Mutating a nanobody against the methyltransferase RsmD

The target is the 16S rRNA (guanine(966)-N(2))-methyltransferase RsmD from Verrucomicrobiota. All structures and binding effects described here come from computation, not from measurement.

Target sequence: MRITGGQARGITLVTPKGDATRPATDGMREAVFSSLGPRVNEAHFLDLFAGSGAYGLEALSRGASSGTWVERNGRAAGCIKKNIAAVGKSLRRELIDSNVVMADALTLPWSKPMLPDLVFIDPPYDIILEVHERLFSGLAKLLAAHPDPWIVFEMPGEIELAPEGWELVKRLGKGARQPSVRFYRRAT

Starting nanobody: QVQLQESGGGLVQAGGSLRLSCAASGSTFGIRIMGWYRQAPGKLRELVAAITRSGGAKYADSVKGRFTISRDNAKNTVYLQMNSLKAEDTAVYYCNALRNVGFDYAEYWGQGTQVTVSS

Here is the predicted structure of the unmutated complex.
Amino acid sequence: MRITGGQARGITLVTPKGDATRPATDGMREAVFSSLGPRVNEAHFLDLFAGSGAYGLEALSRGASSGTWVERNGRAAGCIKKNIAAVGKSLRRELIDSNVVMADALTLPWSKPMLPDLVFIDPPYDIILEVHERLFSGLAKLLAAHPDPWIVFEMPGEIELAPEGWELVKRLGKGARQPSVRFYRRAT
Amino acid sequence: QVQLQESGGGLVQAGGSLRLSCAASGSTFGIRIMGWYRQAPGKLRELVAAITRSGGAKYADSVKGRFTISRDNAKNTVYLQMNSLKAEDTAVYYCNALRNVGFDYAEYWGQGTQVTVSS
């Protein structure tokens, strides 16, 4: 797993051993960020179920200003911190405005308002149908003051989610039982 | 520290137009959201419009279809085109910017510019 574009392109990310349930690939992440394009510039992101931190780290490499990784697993959070150091060195930035939060992503909102421009959601596939309503309910509250937040949600291709108040504006990956990424923005 | 400088306010007849500008200077890296608020005498400050770096915008219901927010990221400047002005649009208009600071954001405000709509 490596950064696919931007100033930190080619940095190899440290991942926890035995994290076989995480489906993200370098190719899908590259396609996601190609689709986001300039929306990443100077953005603040929220990387829920962050794992190795790959989504948020790719955002930083491509020009995001800062962000928050949420990861409940202590070994994974340790990996994210190592990866932040490696990417920050490549960017020649201290990345002091970015943070790793060891918490359950389902406990939104946080103690301080963040108003992220981009929210990455890449949970274990087996919990998506159980948790998606709680996730979107919390995000609606967290993002209420934001004029145009974007949600990037990875899920199996056969899952159809039409969250109230959100419009699906793009889908990557079309096969049933294959990874897909859904881009949502607030419905008008 | 971010400094915001508004311009373009003034007196205009009902049905007329004005264009407000607000330039940000200082520590401008990480400014994500810029916008306009207004406050009439005896009223609370209210959102008029806000815009992201990529151009996604939100408007108060009272101004939809009449006002247009736009942004020049290279100049760190936000604009409010106000058309079909009404007496109820009379207010002090404040520029607002949100910049990343640590795990949160900081809000910065201009000093305001008066818009007066005569009937």

Residues are numbered sequentially along each chain, without an antibody numbering scheme. The nanobody sits mainly on target loops, using all three CDRs. In CDR1, F29 rests on target E42 and S65, R32 forms a salt bridge with target D117, and I33 lies against target H146 and P147. In CDR2, A50, T52 and K58 gather around target P147, while R53 pairs with target E42. In CDR3, N100 hydrogen-bonds to target S65 and S66, F103 meets target N99, and Y105 covers target P113 and L115. This design serves as the current lead until a variant surpasses it.

Trial 1. With R32H+I33V+N100I, predicted affinity falls sharply. The variant has no reliable pose, so only the old contacts offer clues. Histidine is shorter than arginine and usually neutral, making it a poor partner for target D117, and isoleucine cannot supply N100's side-chain hydrogen bonds. The mutations' separate effects are unknown, and the starting design remains the current lead.

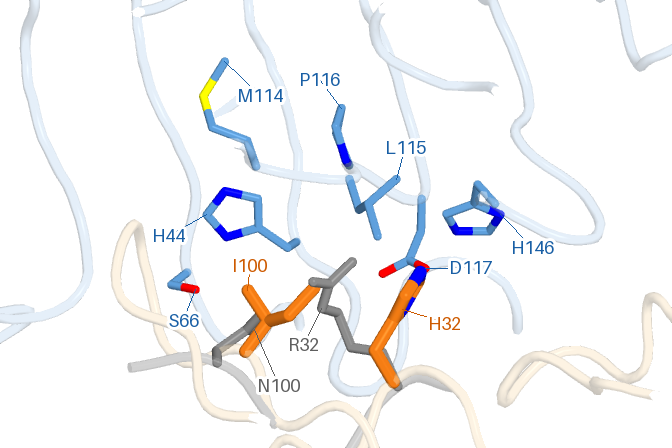
R32H and N100I are laid onto the earlier pose near target H44, S66 and D117, with old side chains gray, new ones orange and target residues blue. Dashes in these pictures mark polar contacts in a single prediction; some don't hold up in repeat predictions, and the text doesn't count them.

Trial 2. F29I+Y105F gives a predicted loss and is dropped. Unlike the phenylalanine that lay on target E42 and S65, I29 finds no stable partner. F105 keeps target P113 but leaves target L115, which binder I33 now touches. Reduced packing at either mutated position could explain the result.

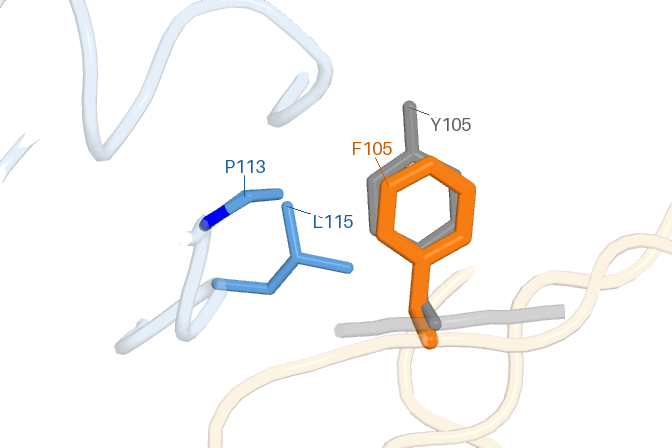
Y105F is shown beside target P113 and L115, with the old binder laid onto the new pose.

Trial 3. The predicted effect of I33V+T52E+Y105F is strongly negative. No dependable placement emerges, and the current lead stands. Binder I33 and T52 both lay against target P147, so the variant may trim useful packing while pushing a carboxylate toward a nonpolar ring.

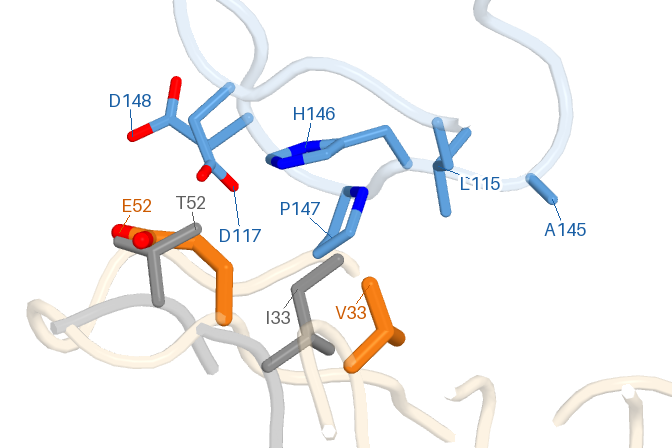
T52E and I33V appear with target D117, H146, P147 and D148.

Trial 4. For T52A+K58G, predicted affinity rises, and the variant becomes the current lead. Both old side chains pressed on target P147, which their smaller replacements only graze. Meanwhile binder I33 gains target L115, and binder S54 leaves target R39 and hydrogen-bonds to target D117. Removing bulk may let CDR2 settle more comfortably, though neither mutation can be credited alone.

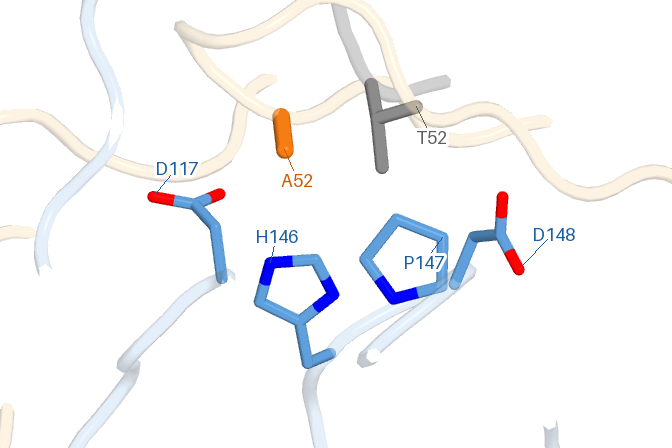
T52A is shown next to target D117, H146, P147 and D148.

Trial 5. R32T+S54R+G102D brings a large predicted loss and is discarded. The complex cannot be modelled with confidence. In the current lead, R32 bonds to target D117 and the backbone of target E42, a reach that threonine lacks. Arginine at binder position 54 may also be too large for the space serine occupies beside target A43 and D117.

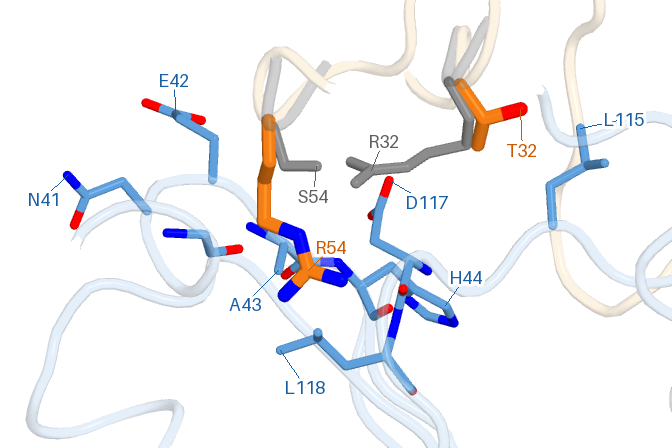
S54R and R32T are laid onto the earlier pose among target R39, E42, A43 and D117.

Trial 6. Predicted affinity is lower with I33V+L98F, so the current lead is kept. V33 retains target H146 and P147 but no longer reaches target L115. F98 keeps leucine's contact with target L115 and adds target A145, which binder Y105 loses. Binder R32 also switches from target D117 to target D97. The larger ring may merely displace a neighbor while valine leaves a gap.

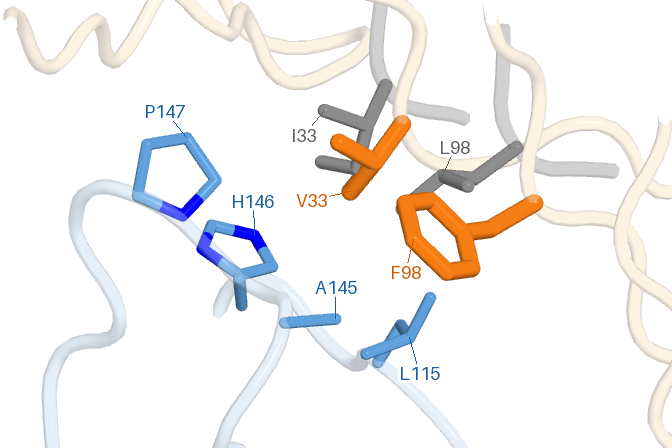
I33V and L98F are drawn with target L115, A145, H146 and P147.

Trial 7. R53Y+Y105F has a negative predicted effect and is set aside. Y53 still touches target E42, but a neutral ring cannot replace arginine's salt bridge. F105 holds target P113 and L115 while losing target A145, and binder S54 gives up its hydrogen bond to target D117. The lost charge pair is a plausible cause, though not an isolated one.

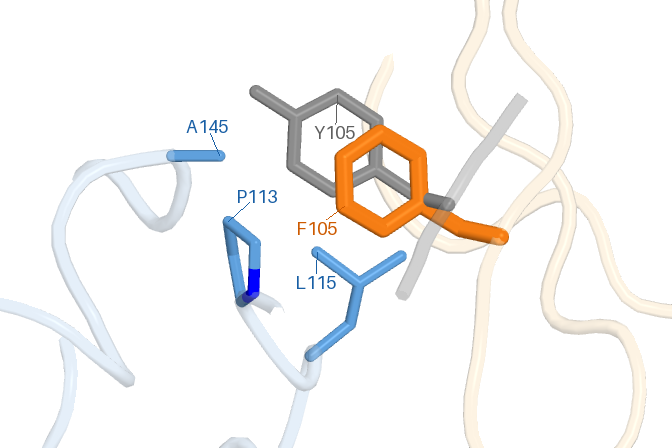
Y105F is shown with target P113, L115 and A145.

Trial 8. S54A+A57T+N100I yields a predicted gain and becomes the current lead. A54 still fits against target A43 and D117 without serine's hydrogen bond, and T57, like alanine, only skims target P147 and D148. Binder N100 lay against target L115; isoleucine adds target M114, and this nonpolar match may explain the gain. Binder R32 trades target D117 and E42 for target D97 and H44. N100I also featured in trial 1, showing that one mutation can belong to both a loss and a gain.

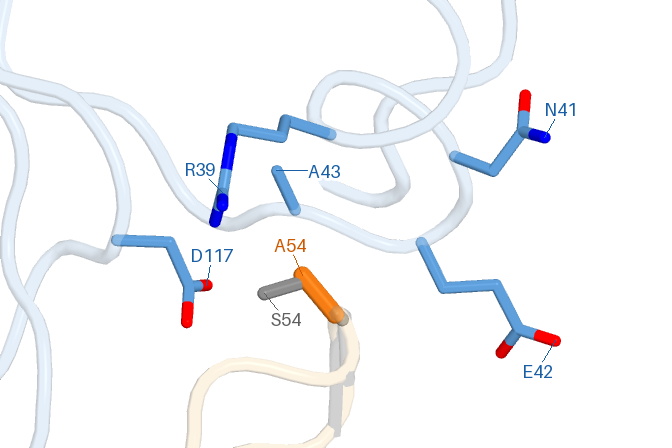
S54A appears beside target R39, E42, A43 and D117.

Trial 9. Under R32N+A52F+T57L, predicted affinity drops steeply. No trustworthy pose is found, and the mutations are not kept. Asparagine cannot reproduce R32's salt bridge with target D97, and phenylalanine may crowd target H146, which binder A52 already touches. Binder T57 had little contact to lose.

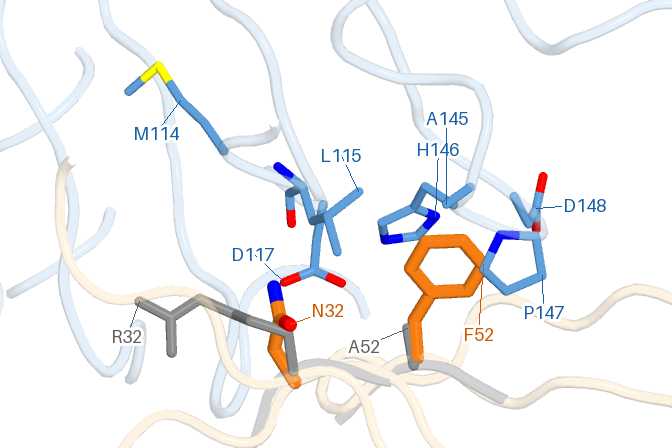
R32N and A52F are laid onto the earlier pose near target L115, D117, H146 and P147.

Trial 10. G56D+Y105T produces a large predicted loss, leaving the current lead in place. Where glycine scarcely met the target, D56 forms a salt bridge with target R39 but also approaches the acidic target residues D117 and D148. Repulsion may outweigh the new attraction. T105 stays on target P113 and hydrogen-bonds to its backbone, although it offers less surface than tyrosine.

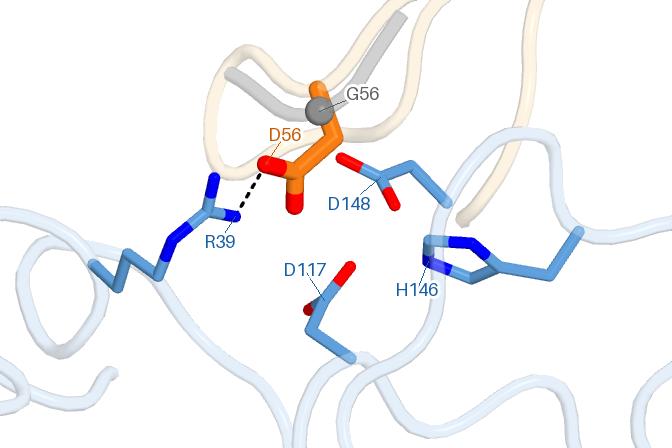
G56D is shown among target R39, D117, H146 and D148.

Trial 11. Predicted affinity is far lower for I51W+A54K+Y105F, which is dropped. Without a credible pose, the cause is uncertain. Binder I51 only brushed target P147, so tryptophan may disturb the nanobody itself. Lysine could in principle pair with target D117 but, like arginine earlier, may not fit at binder position 54.

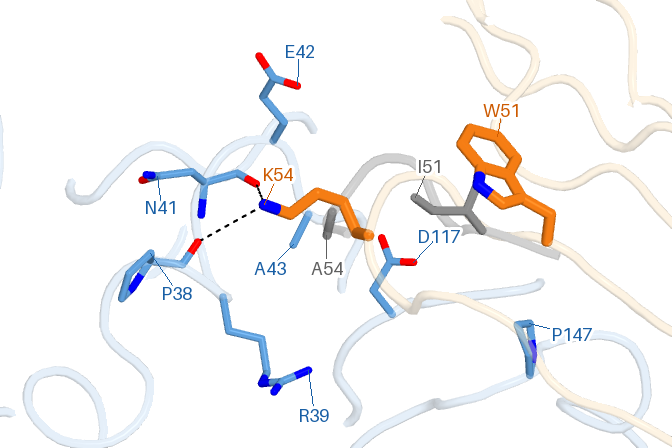
A54K and I51W are drawn with target R39, A43, D117 and P147.

Trial 12. G56W+G102Y has a strongly negative predicted effect and is not carried forward. W56 lies on target R39 and D148. Y102 replaces glycine's backbone hydrogen bond to target D97 with one to the backbone of target I96, and rests against both residues. Binder A54 loses target D117. These contacts hardly explain so large a loss; the loops may need glycine's small size or backbone freedom.

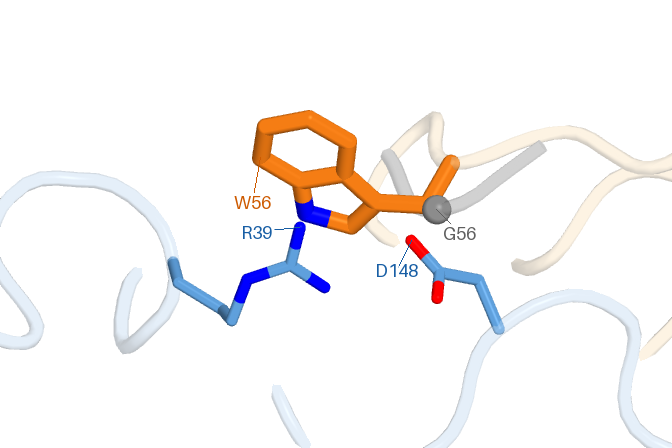
G56W is shown against target R39 and D148.

Trial 13. With F103L+D104G, predicted affinity is higher, making this the current lead. Binder F103 only grazed target V101 and K112, whereas leucine nestles among target T68, N99, V101 and M114. Binder D104 had no lasting contact, and glycine lightly touches target P113. Binder R32 returns to target D117, L115 and the E42 backbone, while binder I100 leaves target M114 and L115. Leucine appears to fit this patch better, perhaps helped by a more flexible neighbor.

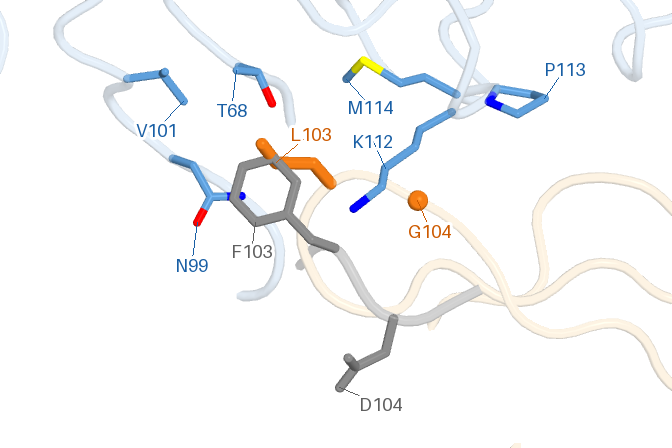
F103L and D104G appear with target T68, N99, V101, P113 and M114.

Trial 14. R53A+A54Y+Y105H makes predicted affinity fall heavily, and the current lead is retained. A53 loses the salt bridge to target E42, and H105 only grazes target P113, where tyrosine covered target P113, L115 and A145. Y54 reaches target R39, D117 and H146 and hydrogen-bonds to target D148, but these additions apparently cannot offset the losses or the cost of its bulk.

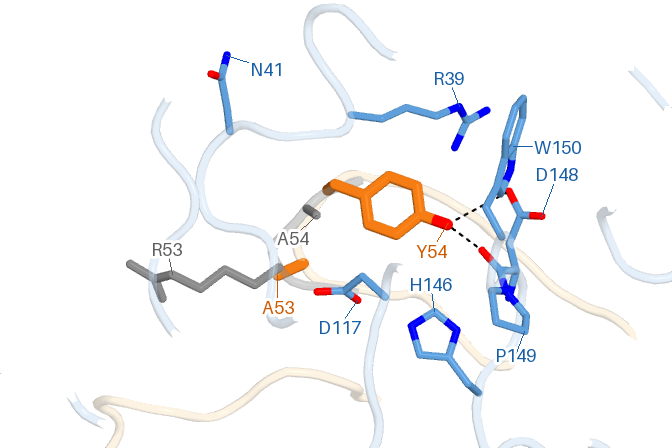
A54Y and R53A are shown near target R39, D117, H146 and D148.

Trial 15. F29L+A52L results in a large predicted loss and is discarded. Its placement on the target is unresolved. Leucine removes the ring that binder F29 now rests on target I96. At binder position 52 it adds bulk near target D117, H146 and P147, echoing the earlier glutamate and phenylalanine.

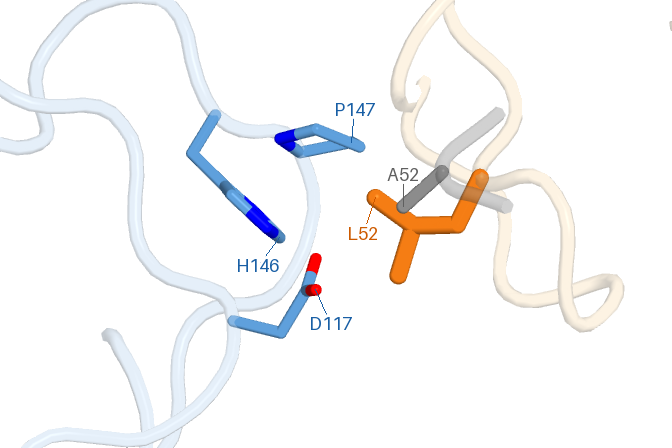
A52L is drawn beside target D117, H146 and P147.

The best design is that of trial 13, carrying T52A+S54A+A57T+K58G+N100I+F103L+D104G. Its interface is modelled with confidence, and its predicted affinity is much higher than that of the start.

Final nanobody: QVQLQESGGGLVQAGGSLRLSCAASGSTFGIRIMGWYRQAPGKLRELVAAIARAGGTGYADSVKGRFTISRDNAKNTVYLQMNSLKAEDTAVYYCNALRIVGLGYAEYWGQGTQVTVSS

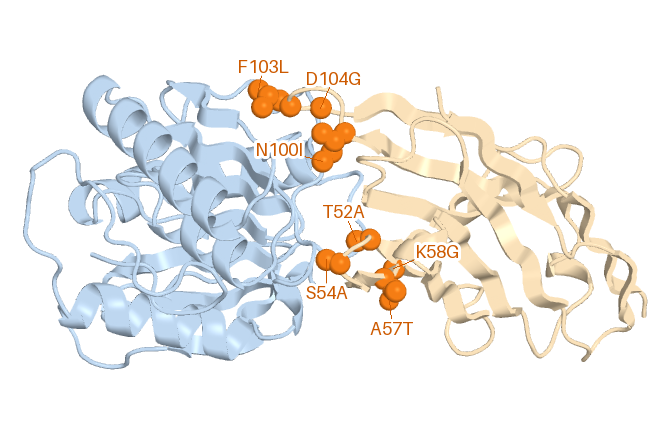
The whole final complex shows the target in pale blue and the binder in pale orange, with side chains that differ from the start as orange spheres.

Every trial combines mutations, so preferences at single positions are inferences. The predictions favor arginines at binder positions 32 and 53, paired with target D117 and E42. They also favor broad nonpolar coverage: binder I33 and A50 on target P147, binder I33, L98 and Y105 around target L115, and binder L103 among target T68, N99, V101 and M114. Binder F29 on target I96 and binder I100 on target H44 extend the interface. Elsewhere, small residues fare best, with alanine at binder positions 52 and 54 and glycine at 56, 58, 102 and 104. The predictions argue against bulk at binder positions 52, 54 and 56, an added acid near target D117 and D148, shortening binder I33, and replacing either arginine, F29 or Y105.